Engineer: The target is a RelE/ParE family toxin from an Actinomycetes type II toxin-antitoxin system: MELEPEVRDWLEQLPTERFATAAFYIDLLAEQGPLLSEPYTRQLDRKLRELRFHLDRQAVRVTYWIASGRRIVLLTVFVKTRRREDHAIERARRALAR

The starting binder is a nanobody, numbered sequentially along its chain: QVQLVESGGGLVQAGDSLTLSCAASGRTDIIRVMGWFRQHPGKEREFVASIPDIGDITYYADSVKGRFTISRDDVKNMVYLQMNSLKPEDTAVYYCAAKLLWRGVIEAESYNYWGQGTQVTVSS

A model of the two together, with the target as the first chain:
């Protein structure tokens, strides 16, 4: 599993217990790959997916894709709000195109 | 932020033993796996050994099994590589590495933090 800088930097700043919760869900995705389904994941586009979980009351979303050889690449992270969802998805599309 | 500093490299004779040390500092609470990689001249880094923070499970490359032992001291935030029965083919720069996540312990691309490396030279 590979982390884009946005996701790595976000994980690094989390307090210990929030980090442990986030890491649990990310490792669950790494373990199950394409088999991890709703409610934990959602398809956004042909290649683009999102991992979904809560840190306390915050609805966290981590965008990812599954590259060849079953490599999982985490692209962007955001807290779900109605206004900011489109920006995070667009950032993920740009990261994927690289 | 996580910083890794290796020490203990040097020049030894074939058949000798050597212990490498790696000191971790900063956000050590977020480190899930510590490991060692090595880079032979003109080659890519290759996996040597790793030790997760849970499960008392250690992983070794086939080329070092039975000769090398990875261990950790959680109080000091140290990881060690005990290298016994050294061979000239063990000559390389040895790198300490750390991961934020548990899965993928042998792939260098999954490691998030790297030390500067320490040279080990084994002469005939």

Where does it sit?

Analyst: On the target's N-terminal stretch, from Met1 through two helical segments to Glu31. The binder's CDR1 lies by target Glu12 through Phe19, and CDR3 covers a hydrophobic patch and its acidic edges. Every structure and binding effect here is computed, not measured. We compare each design with the parent, the best so far.

Engineer: Would D29S+R103S+N112A tighten or loosen the grip?

Analyst: Loosen it, in the prediction, and no reliable pose emerges. Binder Asp29 hydrogen-bonds to target Thr16 in the parent, and Arg103 forms a salt bridge with target Glu31, while Asn112 only grazes the target. Shortening the first two may cost those contacts.

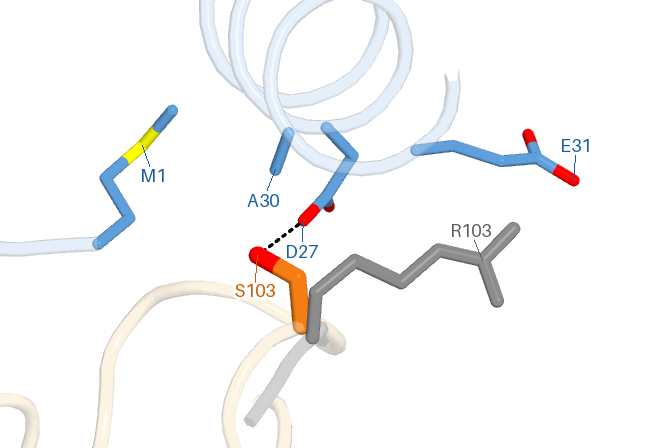
R103S near target Asp27, Ala30 and Glu31, with the old side chain gray, the new orange and target residues blue. Here and below, any dashes link polar atoms that lie close in one sampled model; the text counts only contacts that most of the models share.

Engineer: Does binding survive L101F+R103H intact?

Analyst: Yes, it is predicted to improve, making this the parent. In CDR3, Phe101 keeps Leu's contacts with target Met1, Leu3, Ala23 and Ile26, but trades Asp27 for Leu11, a better match for a nonpolar ring. His103 gives up the salt bridge and hydrogen-bonds to the backbone of target Ala30. Either substitution could be responsible.

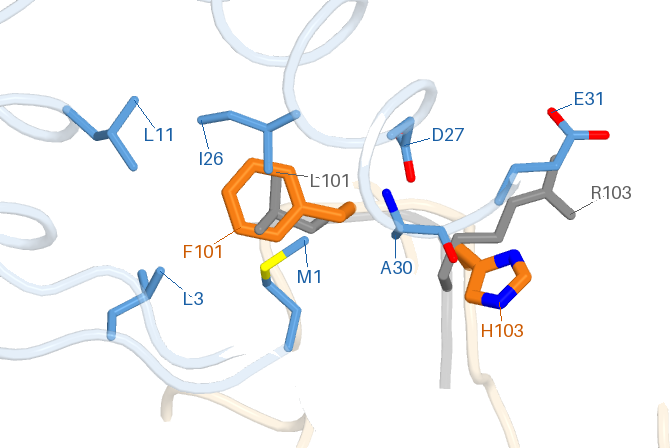
L101F+R103H with target Leu3, Leu11, Ile26, Ala30 and Glu31.

Engineer: How does F101L+W102D change binding?

Analyst: It severely erodes predicted binding, leaving no trustworthy pose. The binder loses its ring at 101, and Asp replaces a Trp that rests against target Asp27, so the two acids may repel.

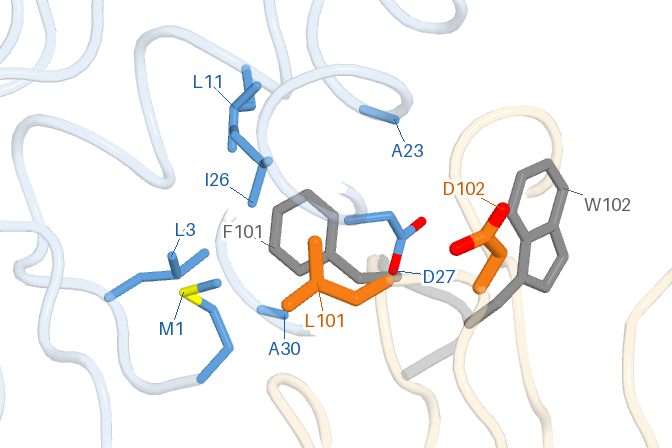
F101L+W102D laid onto the parent's pose, near target Leu11, Ile26 and Asp27.

Engineer: Say whether L100F+N112Q raises binding.

Analyst: It does in the model, and becomes the parent. Binder Leu100 touches target Leu11 and Phe19; Phe adds Leu3, Arg8 and Glu12. The longer Gln112 settles against target Leu3 and makes a backbone hydrogen bond with Arg8. Both plausibly help by covering more surface.

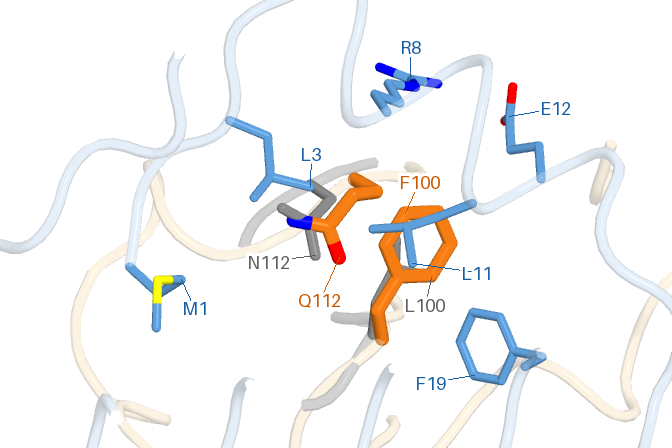
L100F+N112Q with target Leu3, Arg8, Leu11, Glu12 and Phe19.

Engineer: Should F100I+F101L bind worse than the parent?

Analyst: Yes, far worse by prediction. Binder Ile100 reaches only target Leu11 and Phe19, Leu101 loses target Met1 and Leu11, and binder Gln112 drops its hydrogen bond. Smaller aliphatic side chains seem to underfill the patch.

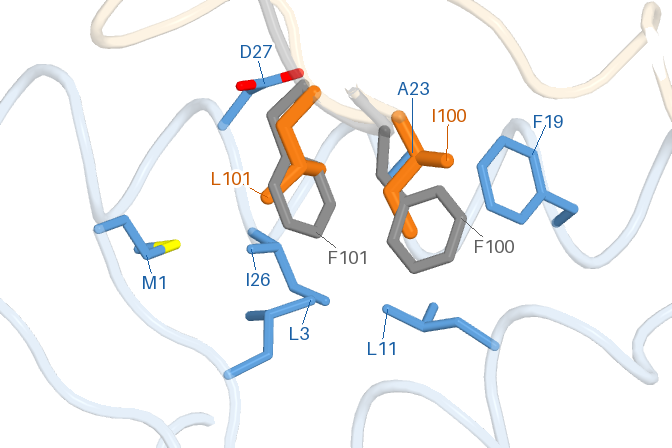
F100I+F101L with target Leu3, Leu11, Phe19 and Ile26.

Engineer: What's the verdict on F100L+F101L?

Analyst: Unfavourable, with weaker predicted binding. Binder Leu100 also retreats to target Leu11 and Phe19, and Leu101 loses target Leu3 and Leu11. The drop is milder than with Ile100, perhaps because Ile's branch near the backbone fits less easily.

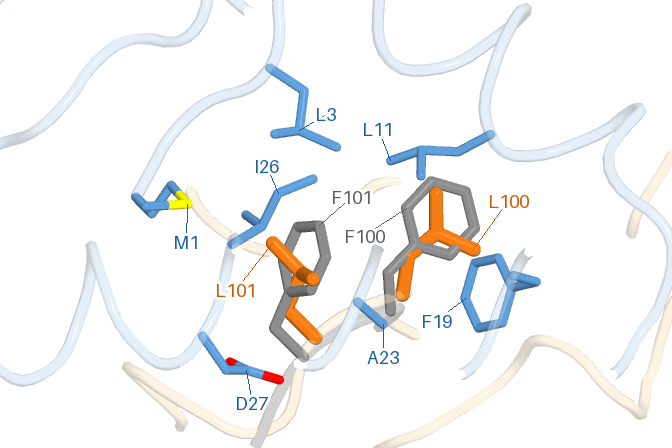
F100L+F101L with target Leu3, Leu11, Phe19 and Ile26.

Engineer: Would F100Y+S110W tighten or loosen the grip?

Analyst: Loosen it greatly, the model says. Trp110 gives CDR3 packing on target Met1 and Ala30, where Ser barely reaches Met1. But binder Tyr100 loses target Leu3, Arg8 and Glu12. Its hydroxyl may keep the ring from seating as Phe does.

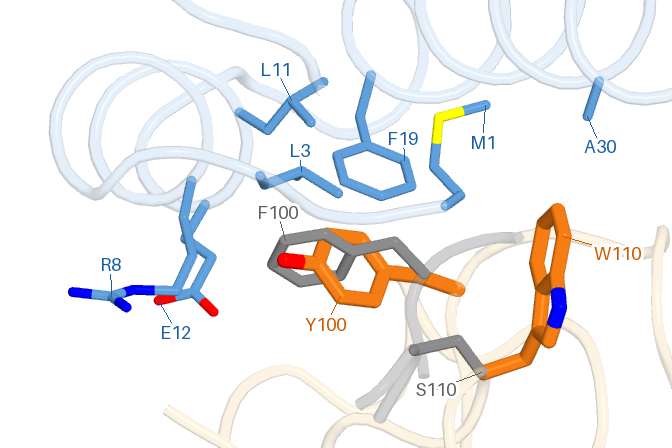
F100Y+S110W with target Met1, Leu11, Phe19 and Ala30.

Engineer: Does binding survive F101Y+Y113R intact?

Analyst: No, predicted binding weakens sharply, and the pose is uncertain. A hydroxyl at binder 101 may suit its nonpolar surroundings poorly. Arg113 could in principle pair with target Glu12, but it replaces a Tyr already hydrogen-bonded there.

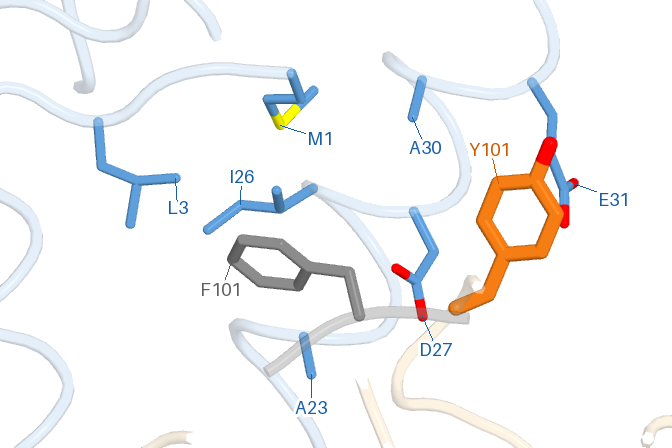
F101Y near target Met1, Leu3, Ala23 and Ile26.

Engineer: How does F101L+W102F change binding?

Analyst: It erodes modelled binding heavily. Binder Phe102 keeps Trp's packing and backbone hydrogen bond with target Asp27. Binder Leu101, however, loses target Leu3 and Leu11, and Gln112 loses Leu3 and its bond to Arg8. That points toward 101 without isolating it.

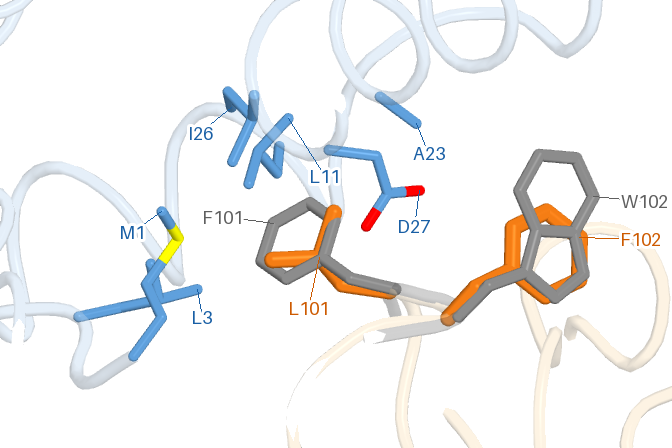
F101L+W102F with target Leu3, Leu11, Ile26 and Asp27.

Engineer: Say whether D29T+I30Y raises binding.

Analyst: It doesn't; predicted binding falls steeply. In CDR1, Thr29 only brushes target Thr16, losing Asp's hydrogen bond. Binder Tyr30 gains hydrogen bonds to the target backbone at Leu14 and Thr16 and keeps Phe19, but leaves Glu12. The new bonds apparently don't repay the losses.

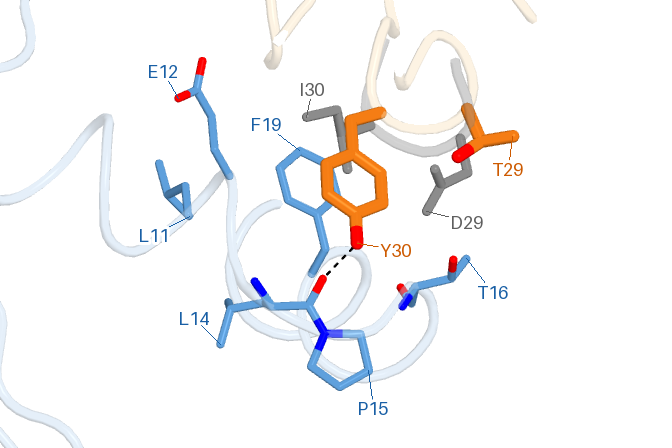
D29T+I30Y with target Glu12, Leu14, Thr16 and Phe19.

Engineer: Should D29E+F100E+F101M bind worse than the parent?

Analyst: Yes, much worse in the model, and the pose changes. Binder Glu100 hardly touches the target, Met101 moves to target Asp27 and Glu31, and binder Glu29 ends up by the like-charged target Glu2. A carboxylate at 100 is probably costly to bury in the hydrophobic patch.

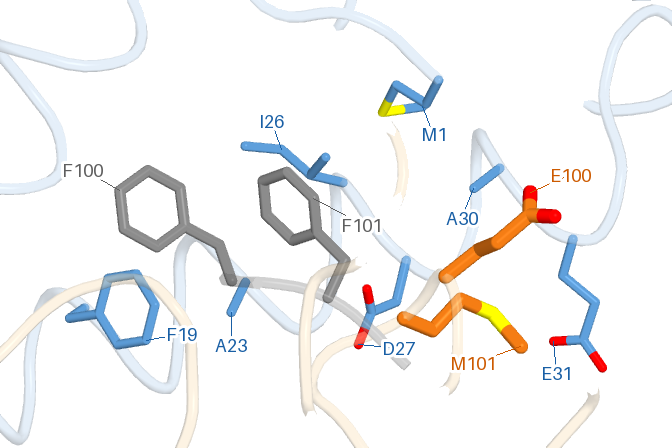
F100E+F101M with target Met1, Phe19, Asp27 and Glu31.

Engineer: What's the verdict on R32L+Y113H?

Analyst: Strongly unfavourable for predicted binding, with no dependable pose. In the parent, binder Arg32 lies against target Phe19 and Tyr113 bonds to target Glu12. The shorter replacements may not reach those partners.

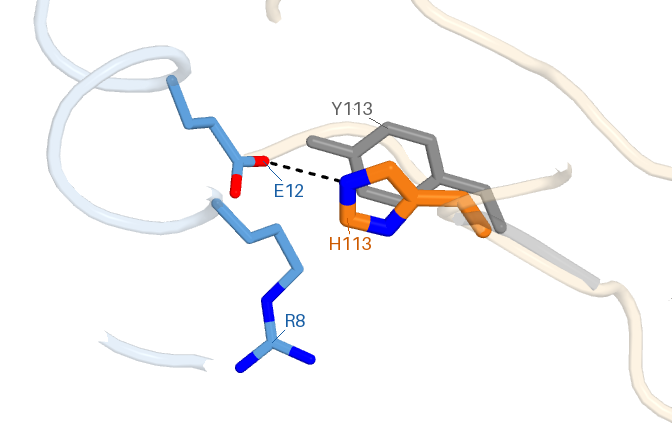
Y113H near target Arg8 and Glu12.

Engineer: Would F100Y+S110L tighten or loosen the grip?

Analyst: It is expected to loosen it considerably. Binder Tyr100 hydrogen-bonds to target Glu12 but loses Leu3, Arg8 and Leu11, while binder Leu110 finds no stable contact. Both Tyr100 designs shed packing, which casts suspicion on the hydroxyl.

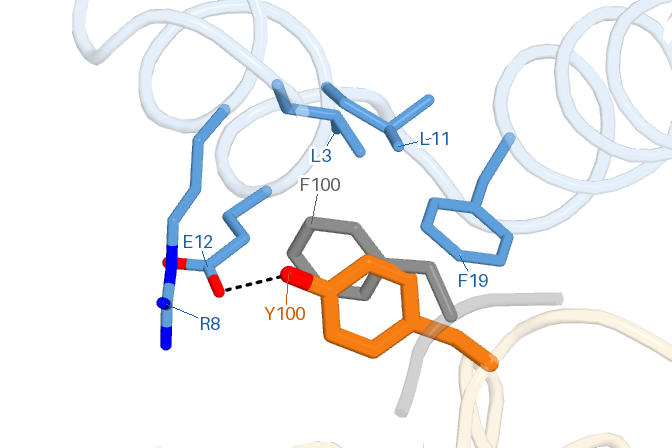
F100Y with target Leu3, Arg8, Leu11, Glu12 and Phe19.

Engineer: Does binding survive R27S+W102D intact?

Analyst: No, computed binding drops drastically, and no pose is convincing. In CDR1, Ser is probably too short for Arg27's hydrogen bonds to the target backbone at Glu12 and Leu14. Binder Asp102 would again put an acid beside target Asp27.

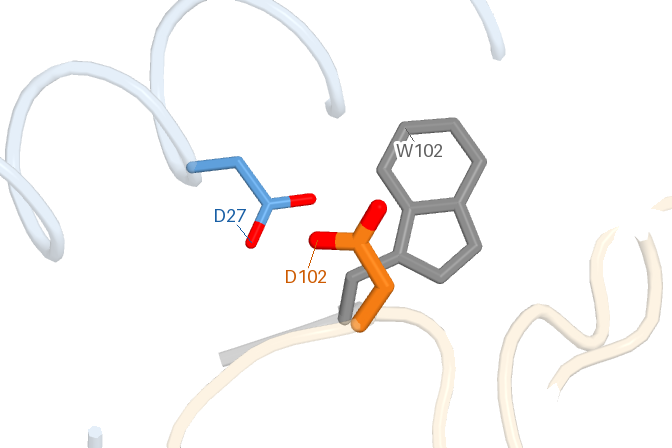
W102D laid onto the parent's pose, beside target Asp27.

Engineer: How does D53S+W102F+S110G change binding?

Analyst: It boosts predicted binding, so this is the new parent. The contacts don't explain why. Position 53 in CDR2 has no lasting target contact either way, binder 110 still just grazes target Met1, and Phe102 meets target Asp27 as Trp does. Phe102 does look tolerable, adding to the case against Leu101 in F101L+W102F.

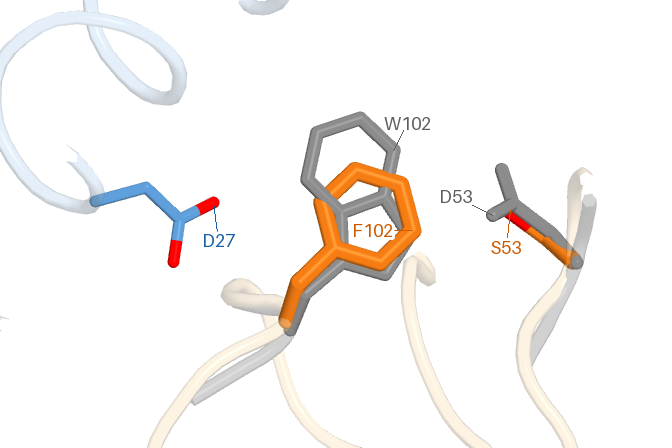
W102F and D53S, shown with target Asp27.

Engineer: Say whether V105T+I106E+E107R raises binding.

Analyst: It doesn't; predicted binding is about flat, and the parent stays. None of these CDR3 positions holds the target in the parent. Only binder Arg107 gains a contact, with target Arg71, where packing and charge repulsion may cancel.

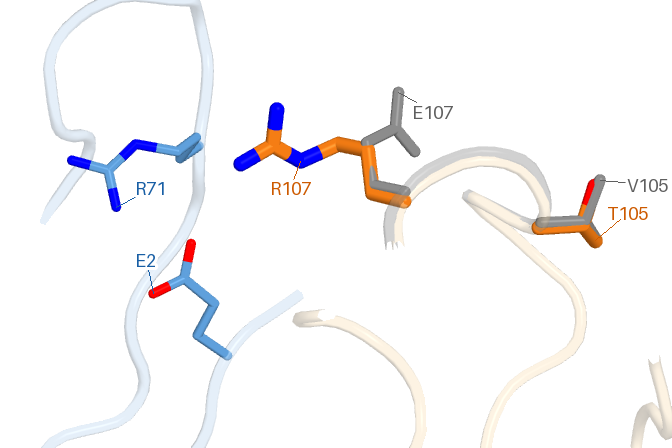
V105T and E107R with target Glu2 and Arg71.

Engineer: Should R27A+F102L bind worse than the parent?

Analyst: Yes, it is predicted to bind far worse. Binder Ala27 cannot make Arg's hydrogen bonds to the target backbone. Binder Leu102 keeps the backbone bond to target Asp27 but loses the ring's packing. Either loss could matter.

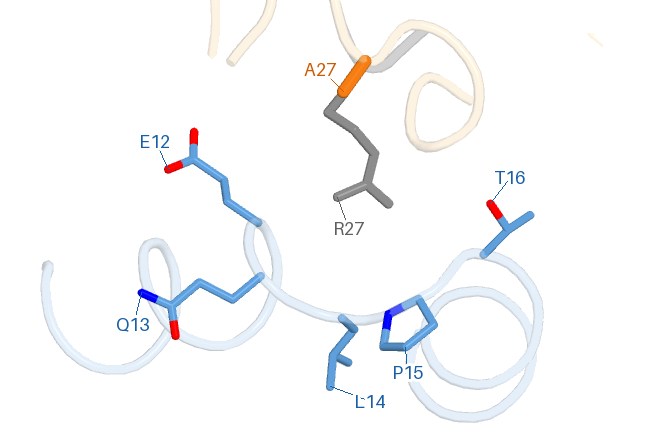
R27A near target Glu12, Gln13 and Leu14.

Engineer: What's the verdict on F101K+Y113N?

Analyst: Very unfavourable for computed binding, with no credible pose. Binder Lys101 would bring a charge among nonpolar target residues, and Asn113 is likely too short to reach target Glu12 as Tyr does.

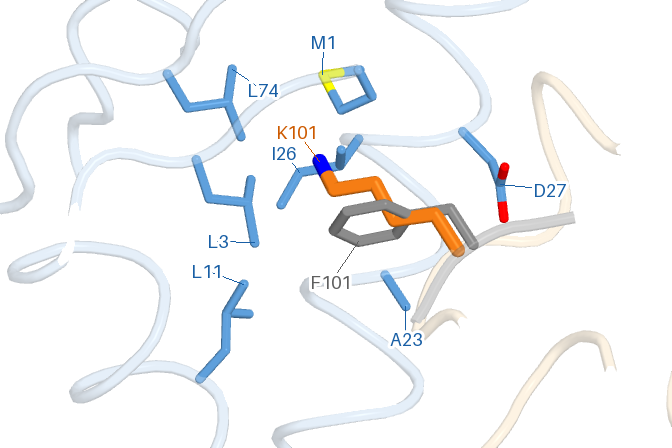
F101K laid onto the parent's pose, near target Leu3, Leu11, Ala23 and Ile26.

Engineer: Which design comes out best overall?

Analyst: The one carrying D53S+L100F+L101F+W102F+R103H+S110G+N112Q, predicted with a confident interface to bind far better than the start: QVQLVESGGGLVQAGDSLTLSCAASGRTDIIRVMGWFRQHPGKEREFVASIPSIGDITYYADSVKGRFTISRDDVKNMVYLQMNSLKPEDTAVYYCAAKFFFHGVIEAEGYQYWGQGTQVTVSS

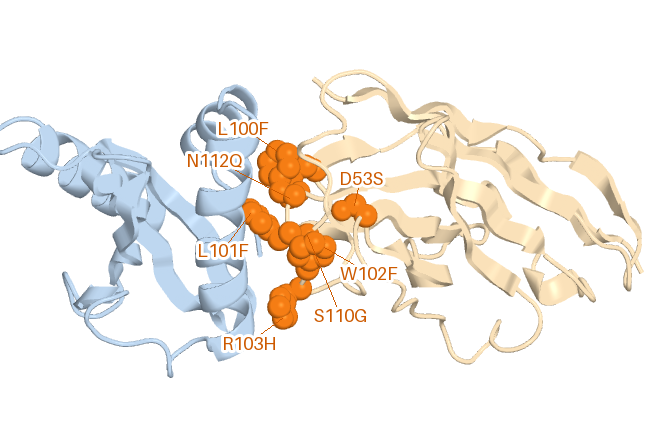
The final complex, with the target pale blue, the binder pale orange and side chains that differ from the start as orange spheres.

Engineer: What does this target want from a binder?

Analyst: The predictions favor Phe at binder 100 and 101, covering target Met1, Leu3, Leu11, Phe19, Ala23 and Ile26. At the acidic edge, they favor an aromatic at binder 102 against target Asp27, and His103 bonding to that Asp and resting on target Ala30 and Glu31.

They also favor keeping binder Arg27 bonded to the target backbone, Asp29 to target Thr16 and Tyr113 to target Glu12, with binder Ile30 and Arg32 on target Phe19, and Gln112 on target Leu3. Binder 105 to 107 appear tolerant.

They argue against smaller, hydroxyl-bearing or charged side chains at binder 100 and 101, an acid at 102, and shortening 27 or 113. Since substitutions always come in groups, each single-position preference remains an inference.